The target is a DUF507 domain-containing protein from Candidatus Paceibacterota, and its sequence, possibly one domain of the full protein, is: MNTNSDYQQVLDTFKEHLLASGVPEQETGFILGRILRKIVEEVAEHIKNTVGEDVINTQQAEIARLFQEKAGQTIDSYRMQVVEKLLAEYEAA

The binder is a nanobody, a single antibody domain that reaches its target mainly through three loops, CDR1 to CDR3. Both chains are numbered sequentially. The starting design is: QVQLQESGGGLVQAGGSLRLSCAVSGISIRNYFMYWYRQAPGKQRELVAIISDLNVTAYADSAKGRFTISRDNTKNTVYLQMDNLKPEDTAVYYCNADTKTGNYWGQGTQVTVSS

Modelled complex:
Amino acid sequence: MNTNSDYQQVLDTFKEHLLASGVPEQETGFILGRILRKIVEEVAEHIKNTVGEDVINTQQAEIARLFQEKAGQTIDSYRMQVVEKLLAEYEAA
Amino acid sequence: QVQLQESGGGLVQAGGSLRLSCAVSGISIRNYFMYWYRQAPGKQRELVAIISDLNVTAYADSAKGRFTISRDNTKNTVYLQMDNLKPEDTAVYYCNADTKTGNYWGQGTQVTVSS
């Protein structure tokens, strides 16, 4: 299954694209910061919608197991989907 | 009153480690996202790390692989473990809580990394 390094490489490539397009490095930090906040928000919300709101009191390994059982994919795989969606939305704006 | 107080900053040699703490009072952090930001001299404040209420985390490019955000809800405290520190990590580090009742910031803790 995809790892954290895969999703981080996608964001690194996107940052290099922004720099090559003339975006100042400090501005790339703000753009990526906003995207990172959205990634975490969408992933956390989807976990709660899939497994239930009471999951907030559950251990991380159990959360990952329940999500995979109910969603049919890992959290890491879902996160990559969110990353790709948010980057496509940024490019279309 | 909601208060965030950072601690654990200081002077460290390049390659060293520091662990920052953010003690929170006035609210329980259990249901909220917590953040670390930093601000170097002459620069604007930038995001470093995020931890959600479910411990979903994300890191800015400059922090990936070297910094780890964590939380202990029973101590109402958020941490930033910083390893393999570099001079460019020199900044004031701020803890932030984005809650239903407001957006709260600590006063910051200075981290200085010498070469």
């Amino acid at each position: 299954m995809n790892t954290n390094s895969d999703y981080q490489q996608v964001l690194d490539t996107f940052k290099e694209h922004l720099l090559a397009s003339g975006v100042p490095e400090q501005e790339t930090g703000f753009i990526l910061g906003r995207i990172l906040r959205k990634i975490v928000e969408e992933v956390a919300e989807h976990i709660k919608n899939t497994v239930g709101e009471d999951v907030i009191n559950t251990q991380q390994a159990e959360i990952a197991r329940l999500f995979q059982e109910k969603a049919g994919q890992t959290i890491d795989s879902y996160r990559m989907q969110v990353v790709e969606k948010l980057l496509a939305e940024y490019e279309a704006a | 009153q909601v208060q965030l107080q950072e601690s654990g900053g200081g002077l460290v040699q390049a390659g060293g480690s520091l662990r920052l703490s953010c003690a929170v009072s006035g609210i329980s952090i259990r249901n909220y996202f917590m953040y670390w930001y930093r601000q170097a001299p002459g620069k604007q404040r930038e995001l470093v790390a995020i931890i959600s209420d479910l411990n979903v985390t994300a890191y800015a490019d400059s922090a990936k692989g070297r910094f780890t955000i964590s939380r202990d809800n029973t101590k109402n405290t958020v941490y930033l473990q910083m390893d393999n520190l570099k001079p460019e990590d020199t900044a004031v580090y701020y803890c932030n809580a984005d809650t239903k009742t407001g957006n709260y910031w600590g006063q910051g803790t200075q981290v200085t990394v010498s070469s």

Every structure and every outcome described here is a model's prediction, not a laboratory measurement.

The starting design sits mostly against the target's helices. The centre of its footprint is greasy. In CDR2, the binder's I50 rests on the target's L36, R37 and V40; its V56 fits against V40, V43 and A44; and its L54 reaches A44, I47, K48, V55 and I56. Polar and charged contacts ring this core. The binder's Y37 hydrogen-bonds to the target's R37, its D98 forms a salt bridge with that same arginine, its D53 pairs with K48, and its N55 lies against Q60. In CDR1, the binder's F33 covers V40 and E41, while Y35 stacks against R37.

Each trial below modifies the incumbent, the best design so far. Before reading an outcome, try to predict it from the chemistry.

## Trial 1: N55->D

The change is N55->D in CDR2. The binder's N55 rests against the target's Q60, at the edge of the footprint.

Re: N55->D on this binder, it is predicted to bind the target about as tightly as the incumbent, which stays in place. D55 now hydrogen-bonds to Q60 through its backbone. Elsewhere, the binder's Y35 gains a hydrogen bond to the target's E41, while V56 loses its packing on V40 and V43. Aspartate is close to asparagine in size and also polar, which probably explains why so little changes.

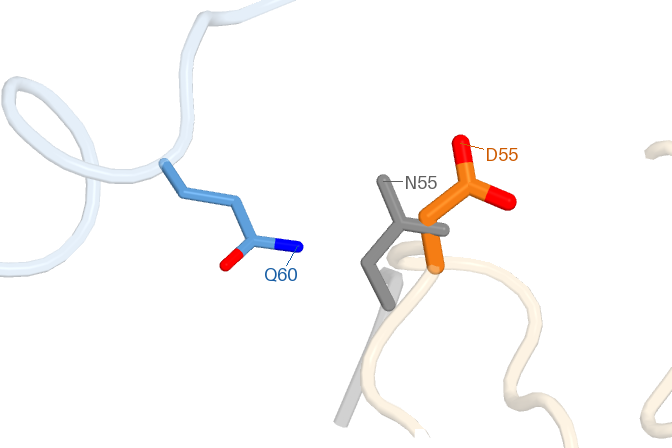
Close-up of N55->D beside the target's Q60, with the old side chain in gray, the new one in orange and the target in blue. Dashes in these pictures mark polar contacts in a single prediction; the text goes by what most predictions agree on, which may be fewer bonds.

## Trial 2: F33->Y

The change is F33->Y in CDR1. The binder's F33 packs against the target's V40 and E41, one greasy neighbour and one acidic.

With the incumbent as the baseline, F33->Y is predicted to raise affinity for the target, so the design with Y33 becomes the new incumbent. Y33 keeps the same two neighbours, and the salt bridge between the binder's D98 and the target's R37 disappears. The listed contacts therefore don't explain the gain.

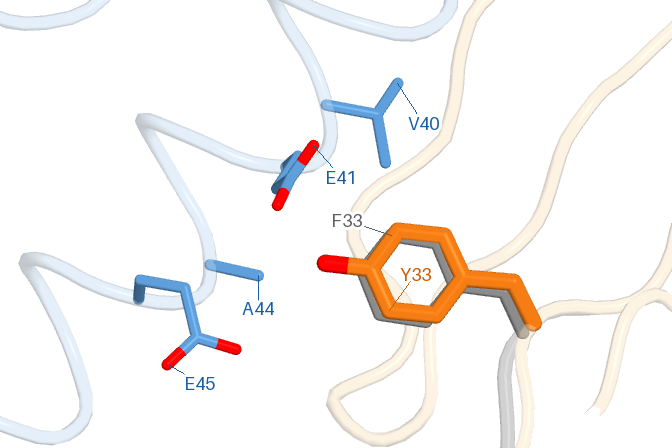
Close-up of F33->Y with the target's V40, E41, A44 and E45.

## Trial 3: I50->E + N55->S

Two CDR2 changes arrive together, I50->E and N55->S. The binder's I50 packs on the target's L36, R37 and V40, and its N55 on Q60.

The entry for I50->E + N55->S lists its predicted effect on binding as strongly unfavorable, and the incumbent stays. The model finds no placement it trusts, so there are no new contacts to interpret. A likely contributor is the charge that E50 would bring to a largely greasy patch, but S55 came with it and the two can't be separated.

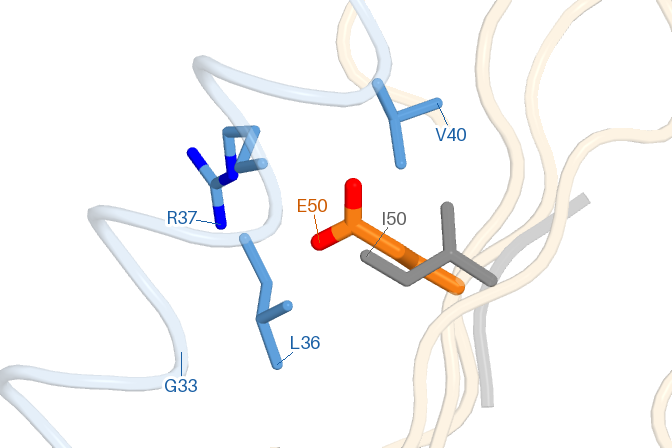
Close-up of I50->E with the target's G33, L36, R37 and V40.

## Trial 4: S52->R

The change is S52->R in CDR2. The binder's S52 is small and only grazes the target's V40 and A44.

Re: S52->R on this binder, it is predicted to bind the target far more loosely, and the incumbent stays. Again the model offers no reliable pose. Arginine is long and charged, and the neighbours here are small and nonpolar, so both size and charge may count against it.

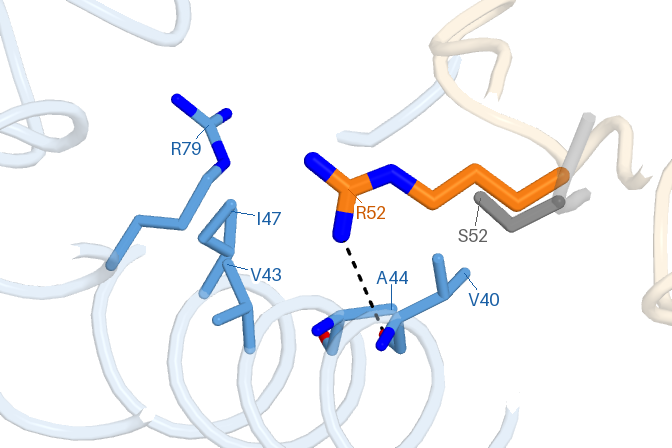
Close-up of S52->R with the target's V40, V43, A44, I47 and R79.

## Trial 5: N31->R + L54->W

Two changes are made together, N31->R in CDR1 and L54->W in CDR2. The binder's N31 has only slight contact with the target's I56. Its L54 packs on A44, I47, K48, V55 and I56, and its backbone hydrogen-bonds to Q60.

With the incumbent as the baseline, N31->R + L54->W is predicted to raise affinity for the target, so the design carrying both becomes the new incumbent. W54 keeps all five packing neighbours and adds V51, G52, E53 and I63, though its backbone bond to Q60 goes. R31 finds no lasting partner, while the neighbouring R30 gains a hydrogen bond to the target's N57. The salt bridge from the binder's D53 to K48 is lost. Tryptophan's large aromatic surface suits this greasy area and may well drive the gain, but neither change is tested alone.

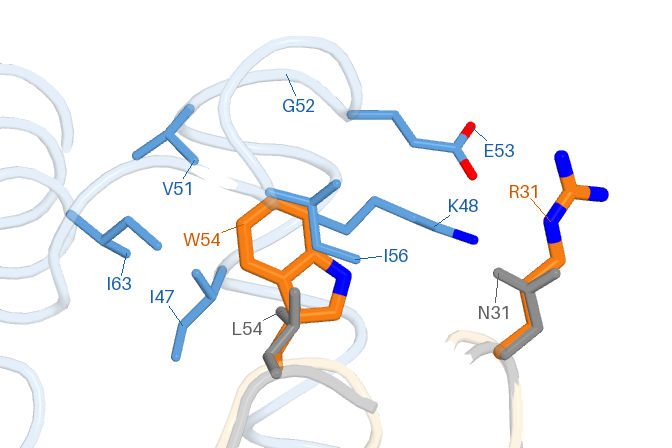
Close-up of L54->W and N31->R with the target's I47, K48, V51, G52, E53, I56 and I63.

## Trial 6: N55->V

The change is N55->V in CDR2. In the incumbent, the binder's N55 both packs on the target's Q60 and hydrogen-bonds to it.

The entry for N55->V lists its predicted effect on binding as strongly unfavorable, and the incumbent stays. V55 has little left to do with Q60, and the whole pose shifts. The binder's R30 loses its bond to N57, and W54 lets go of V51 and E53; a regained salt bridge between D98 and R37 doesn't compensate. Valine's side chain can't hydrogen-bond, which probably makes it a poor partner for a glutamine.

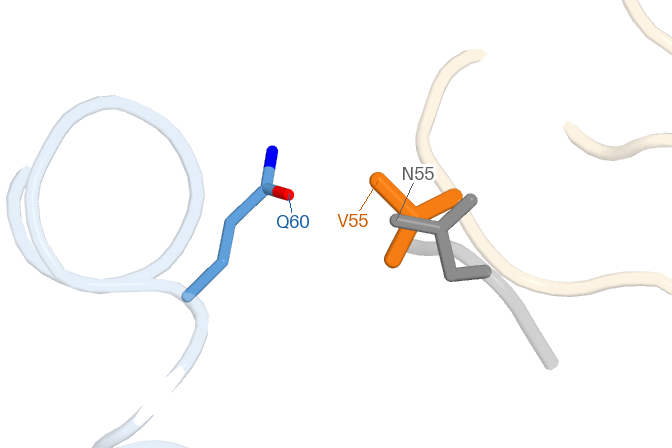
Close-up of N55->V with the target's Q60.

## Trial 7: I50->W + N55->Q

Two CDR2 changes come together, I50->W and N55->Q. The binder's I50 packs on the target's L36, R37 and V40; its N55 packs on and hydrogen-bonds to Q60.

Re: I50->W + N55->Q on this binder, it is predicted to bind the target far more loosely, and the incumbent stays. W50 keeps only L36 of its three neighbours. Q55 still packs on Q60 but without the hydrogen bond, and a bond from the binder's N73 to the target's N57 replaces the one from R30. Tryptophan is greasy enough for this spot but perhaps too bulky for it. This trial alone can't divide the blame.

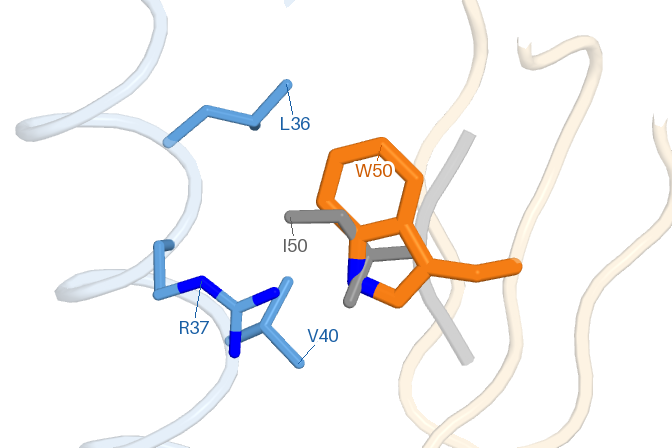
Close-up of I50->W with the target's L36, R37 and V40.

## Trial 8: S52->M

The change is S52->M in CDR2. The binder's S52 has only light contact with the target's V40 and A44.

With the incumbent as the baseline, S52->M is predicted to lower affinity for the target by a large margin, and the incumbent stays. M52 does pack on V40 and A44, and new polar links appear: Y35 with E41, D53 with K48, and K64 with Q8. Yet the pose shifts, and the binder's Y33 loses V40, I50 loses L36 and W54 loses V51. Methionine is greasy and uncharged, so size is the likelier problem, with the longer side chain disturbing its neighbours.

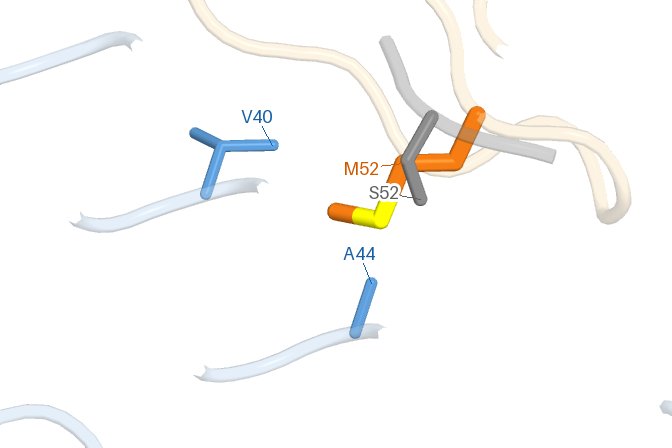
Close-up of S52->M with the target's V40 and A44.

## Trial 9: I50->Q + N55->L

Two CDR2 changes are paired, I50->Q and N55->L. The binder's I50 sits on the target's L36, R37 and V40, while N55 packs on and hydrogen-bonds to Q60.

The entry for I50->Q + N55->L lists its predicted effect on binding as strongly unfavorable, and the incumbent stays. No dependable pose emerges. The pair puts a polar side chain in the greasy spot and a greasy one beside the polar Q60, a double mismatch that plausibly explains the loss, though not how it divides.

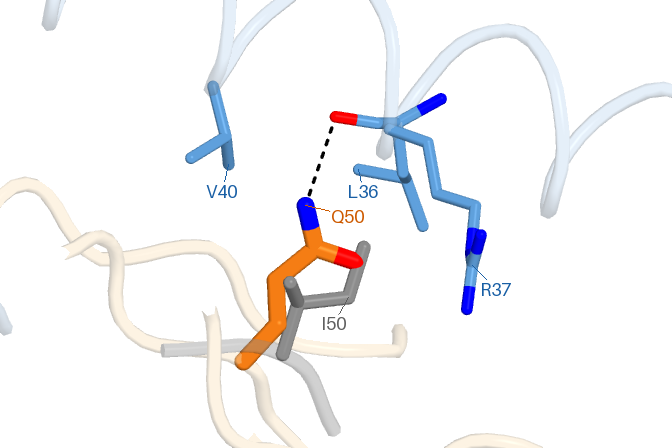
Close-up of I50->Q with the target's L36, R37 and V40.

## Trial 10: D53->E + T57->I

Two CDR2 changes are made, D53->E and T57->I. The binder's D53 has slight contact with the target's A44 and I56, and its T57 brushes M1, Y7, V40 and R79.

Re: D53->E + T57->I on this binder, it is predicted to bind the target about as well as the incumbent, which stays. E53 packs on I56, I57 keeps light contact with Y7 and V40, and the binder's K64 loses its packing on Q8. Glutamate preserves the negative charge at 53, and T57 had little contact to lose, so a small net effect is reasonable.

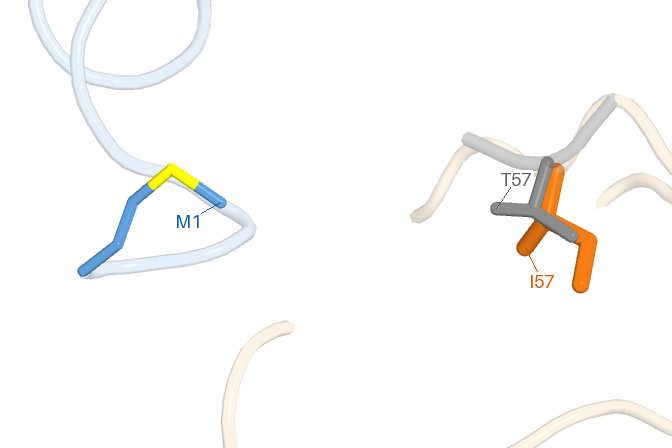
Close-up of T57->I with the target's M1.

## Trial 11: V56->D

The change is V56->D in CDR2. The binder's V56 packs on the target's V40, V43 and A44.

With the incumbent as the baseline, V56->D is predicted to lower affinity for the target by a large margin, and the incumbent stays. D56 forms a salt bridge with the target's R79, and D53 forms one with K48. Y33 also reaches A44, and Y35 bonds to E41. But the pose shifts, R30 loses N57, and W54 loses V51 and E53. The likely cost is a charge replacing a greasy side chain among nonpolar neighbours, which the new salt bridges don't appear to repay.

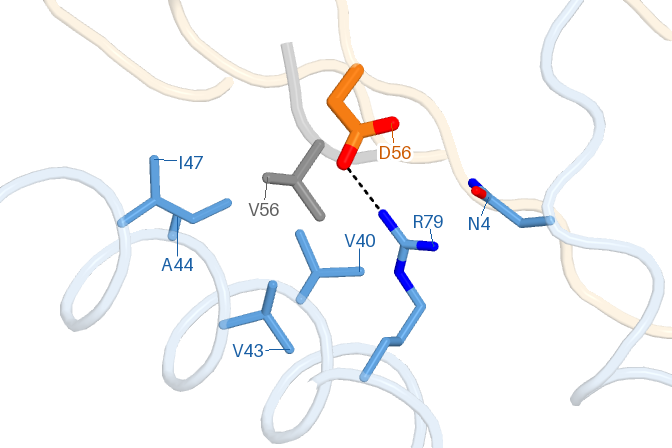
Close-up of V56->D with the target's N4, V40, V43, A44, I47 and R79.

## Trial 12: Y33->D + Y59->D

Two changes come together, Y33->D in CDR1 and Y59->D in CDR2. The binder's Y33 packs on the target's V40 and E41, and its Y59 lightly touches Y7, Q8 and L36.

The entry for Y33->D + Y59->D lists its predicted effect on binding as strongly unfavorable, and the incumbent stays. D33 holds no lasting contact. D59 hydrogen-bonds to Q8 and, through its backbone, to Y7; the backbone of T57 bonds to R79, and K64 loses Q8. A negative charge at 33 would sit near the target's acidic E41, a plausible source of repulsion, but either change could be responsible.

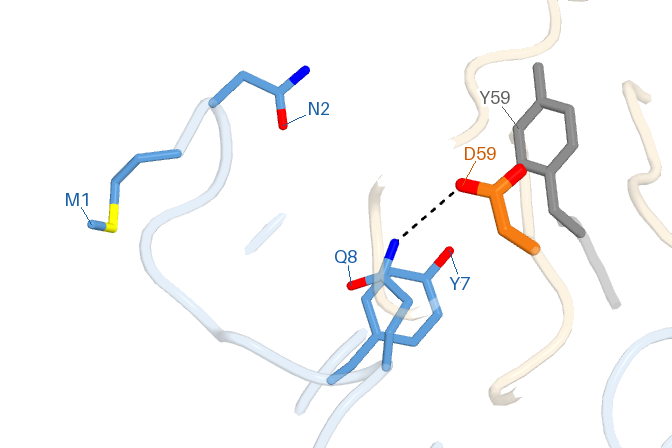
Close-up of Y59->D with the target's M1, N2, Y7 and Q8.

## Trial 13: Y35->F

The change is Y35->F in CDR1, which removes a single hydroxyl group. The binder's Y35 packs on the target's R37.

Re: Y35->F on this binder, it is predicted to bind the target far more loosely, and the incumbent stays. F35 still packs on R37, and D98 regains its salt bridge with that arginine. However, the binder's Y37 loses its hydrogen bond to R37, and W54 loses A44. The hydroxyl seems to matter, perhaps by supporting the polar surroundings of R37, although the incumbent shows no direct bond from it to the target.

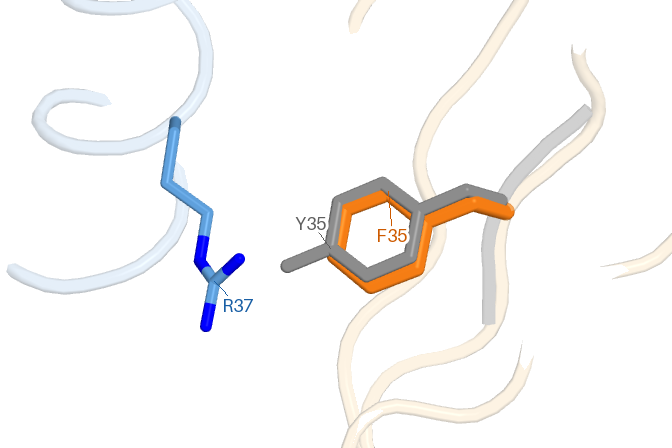
Close-up of Y35->F with the target's R37.

## Trial 14: W54->G + V56->D

Two CDR2 changes are combined, W54->G and V56->D. The binder's W54 covers the target's A44, I47, K48, V51, G52, E53, V55, I56 and I63, and its V56 packs on V40, V43 and A44.

With the incumbent as the baseline, W54->G + V56->D is predicted to lower affinity for the target by a large margin, and the incumbent stays. The model gives no pose worth reading. Glycine has no side chain to cover that surface, which probably hurts, but V56->D is already strongly unfavorable alone, so the share due to G54 is unknown.

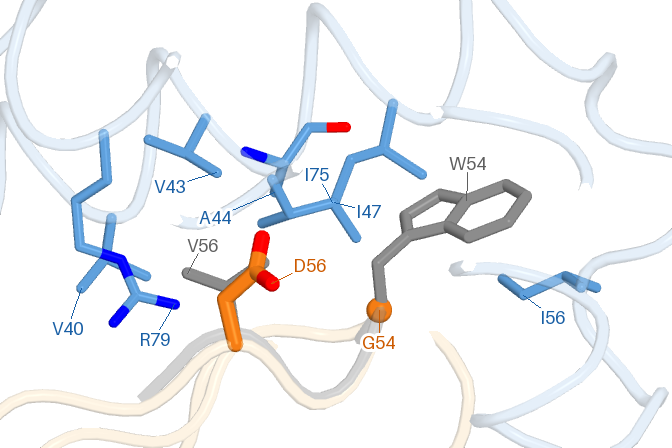
Close-up of W54->G and V56->D, with the variant laid onto the earlier design's pose, and the target's V40, V43, A44, I47, I56, I75 and R79.

## Trial 15: N55->Q

The change is N55->Q in CDR2, now on its own. The binder's N55 packs on and hydrogen-bonds to the target's Q60.

The entry for N55->Q lists its predicted effect on binding as null, or close to it, and the incumbent stays. Q55 keeps the packing on Q60 but not the hydrogen bond. Glutamine is still polar, which may be enough here. The result also sheds light on Trial 7: since Q55 costs little alone, W50 becomes the main suspect there.

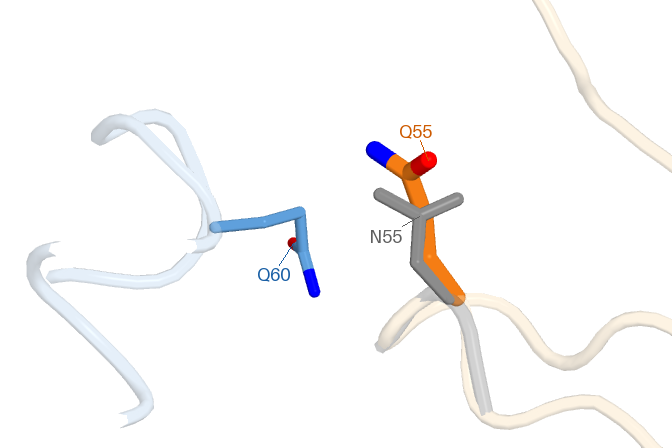
Close-up of N55->Q with the target's Q60.

## Trial 16: D53->L

The change is D53->L in CDR2. The binder's D53 has slight contact with the target's A44 and I56.

Re: D53->L on this binder, it is predicted to bind the target far more loosely, and the incumbent stays. L53 packs on I56, so the loss isn't one of contact. What goes is the negative charge, which E53 kept in Trial 10; with the target's basic K48 in this region, that charge may help even without a steady salt bridge.

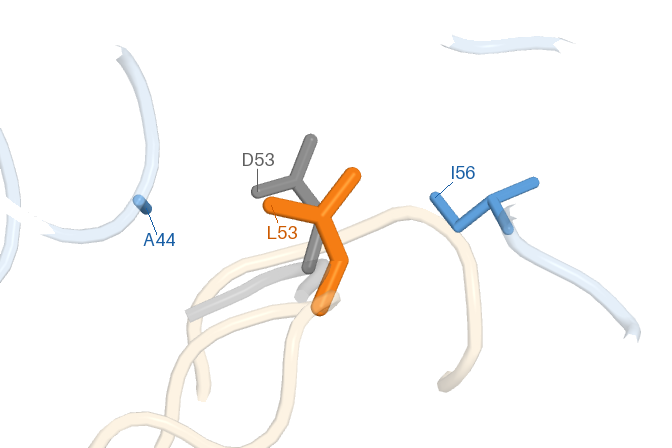
Close-up of D53->L with the target's A44 and I56.

## Trial 17: Y33->V

The change is Y33->V in CDR1. The binder's Y33 packs on the target's V40 and E41.

With the incumbent as the baseline, Y33->V is predicted to keep affinity for the target about where it was, and the incumbent stays. V33 makes no lasting contact, yet little is lost. Packing at 33 therefore seems dispensable, and lost contact alone is a weak explanation for Trial 12.

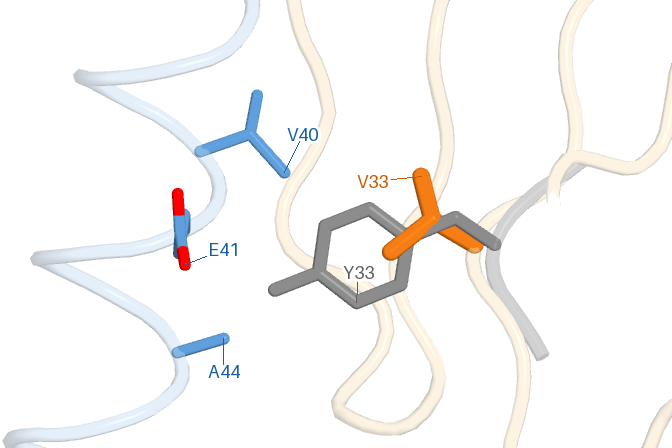
Close-up of Y33->V with the target's V40, E41 and A44.

## The final design and what the target wants

The overall best is the incumbent from Trial 5, which carries F33->Y, N31->R and L54->W and is predicted to bind better than the starting design: QVQLQESGGGLVQAGGSLRLSCAVSGISIRRYYMYWYRQAPGKQRELVAIISDWNVTAYADSAKGRFTISRDNTKNTVYLQMDNLKPEDTAVYYCNADTKTGNYWGQGTQVTVSS

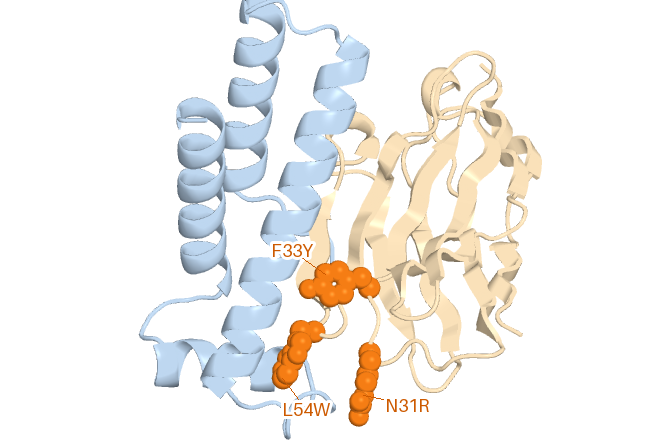
The whole final complex, with the target in pale blue, the binder in pale orange and the side chains that differ from the start as orange spheres.

The predictions favor a binder that keeps CDR2 greasy at its centre and polar at its edges. Position 54 faces the broadest nonpolar area, and a large aromatic side chain looks well suited to it, though W54 was only tried alongside R31. Position 56 wants a greasy side chain such as valine against the target's V40, V43 and A44; an aspartate there is costly even when it finds R79. Position 50 appears to want a mid-sized greasy residue. Glutamate, glutamine and tryptophan all coincide with large losses, but each came with a change at 55, and only for tryptophan does a separate test point to position 50.

Position 52 is best kept small, since both a charged and a greasy long side chain fare badly. Position 55, facing Q60, accepts asparagine, aspartate or glutamine, whereas valine is strongly disfavored. Position 53 favors a negative charge over leucine. In CDR1, Y35 should keep its hydroxyl near the target's R37. Position 33 is more forgiving: tyrosine is predicted to beat phenylalanine, valine does about as well as tyrosine, and aspartate remains doubtful because it was tried only with Y59->D.

The broader lesson is that new contacts don't guarantee a better design. Several variants gain salt bridges or hydrogen bonds and are still predicted to bind far more loosely, often when the pose shifts or the greasy core is disturbed. On this target, the predictions favor protecting that core first and adding polar contacts around it second.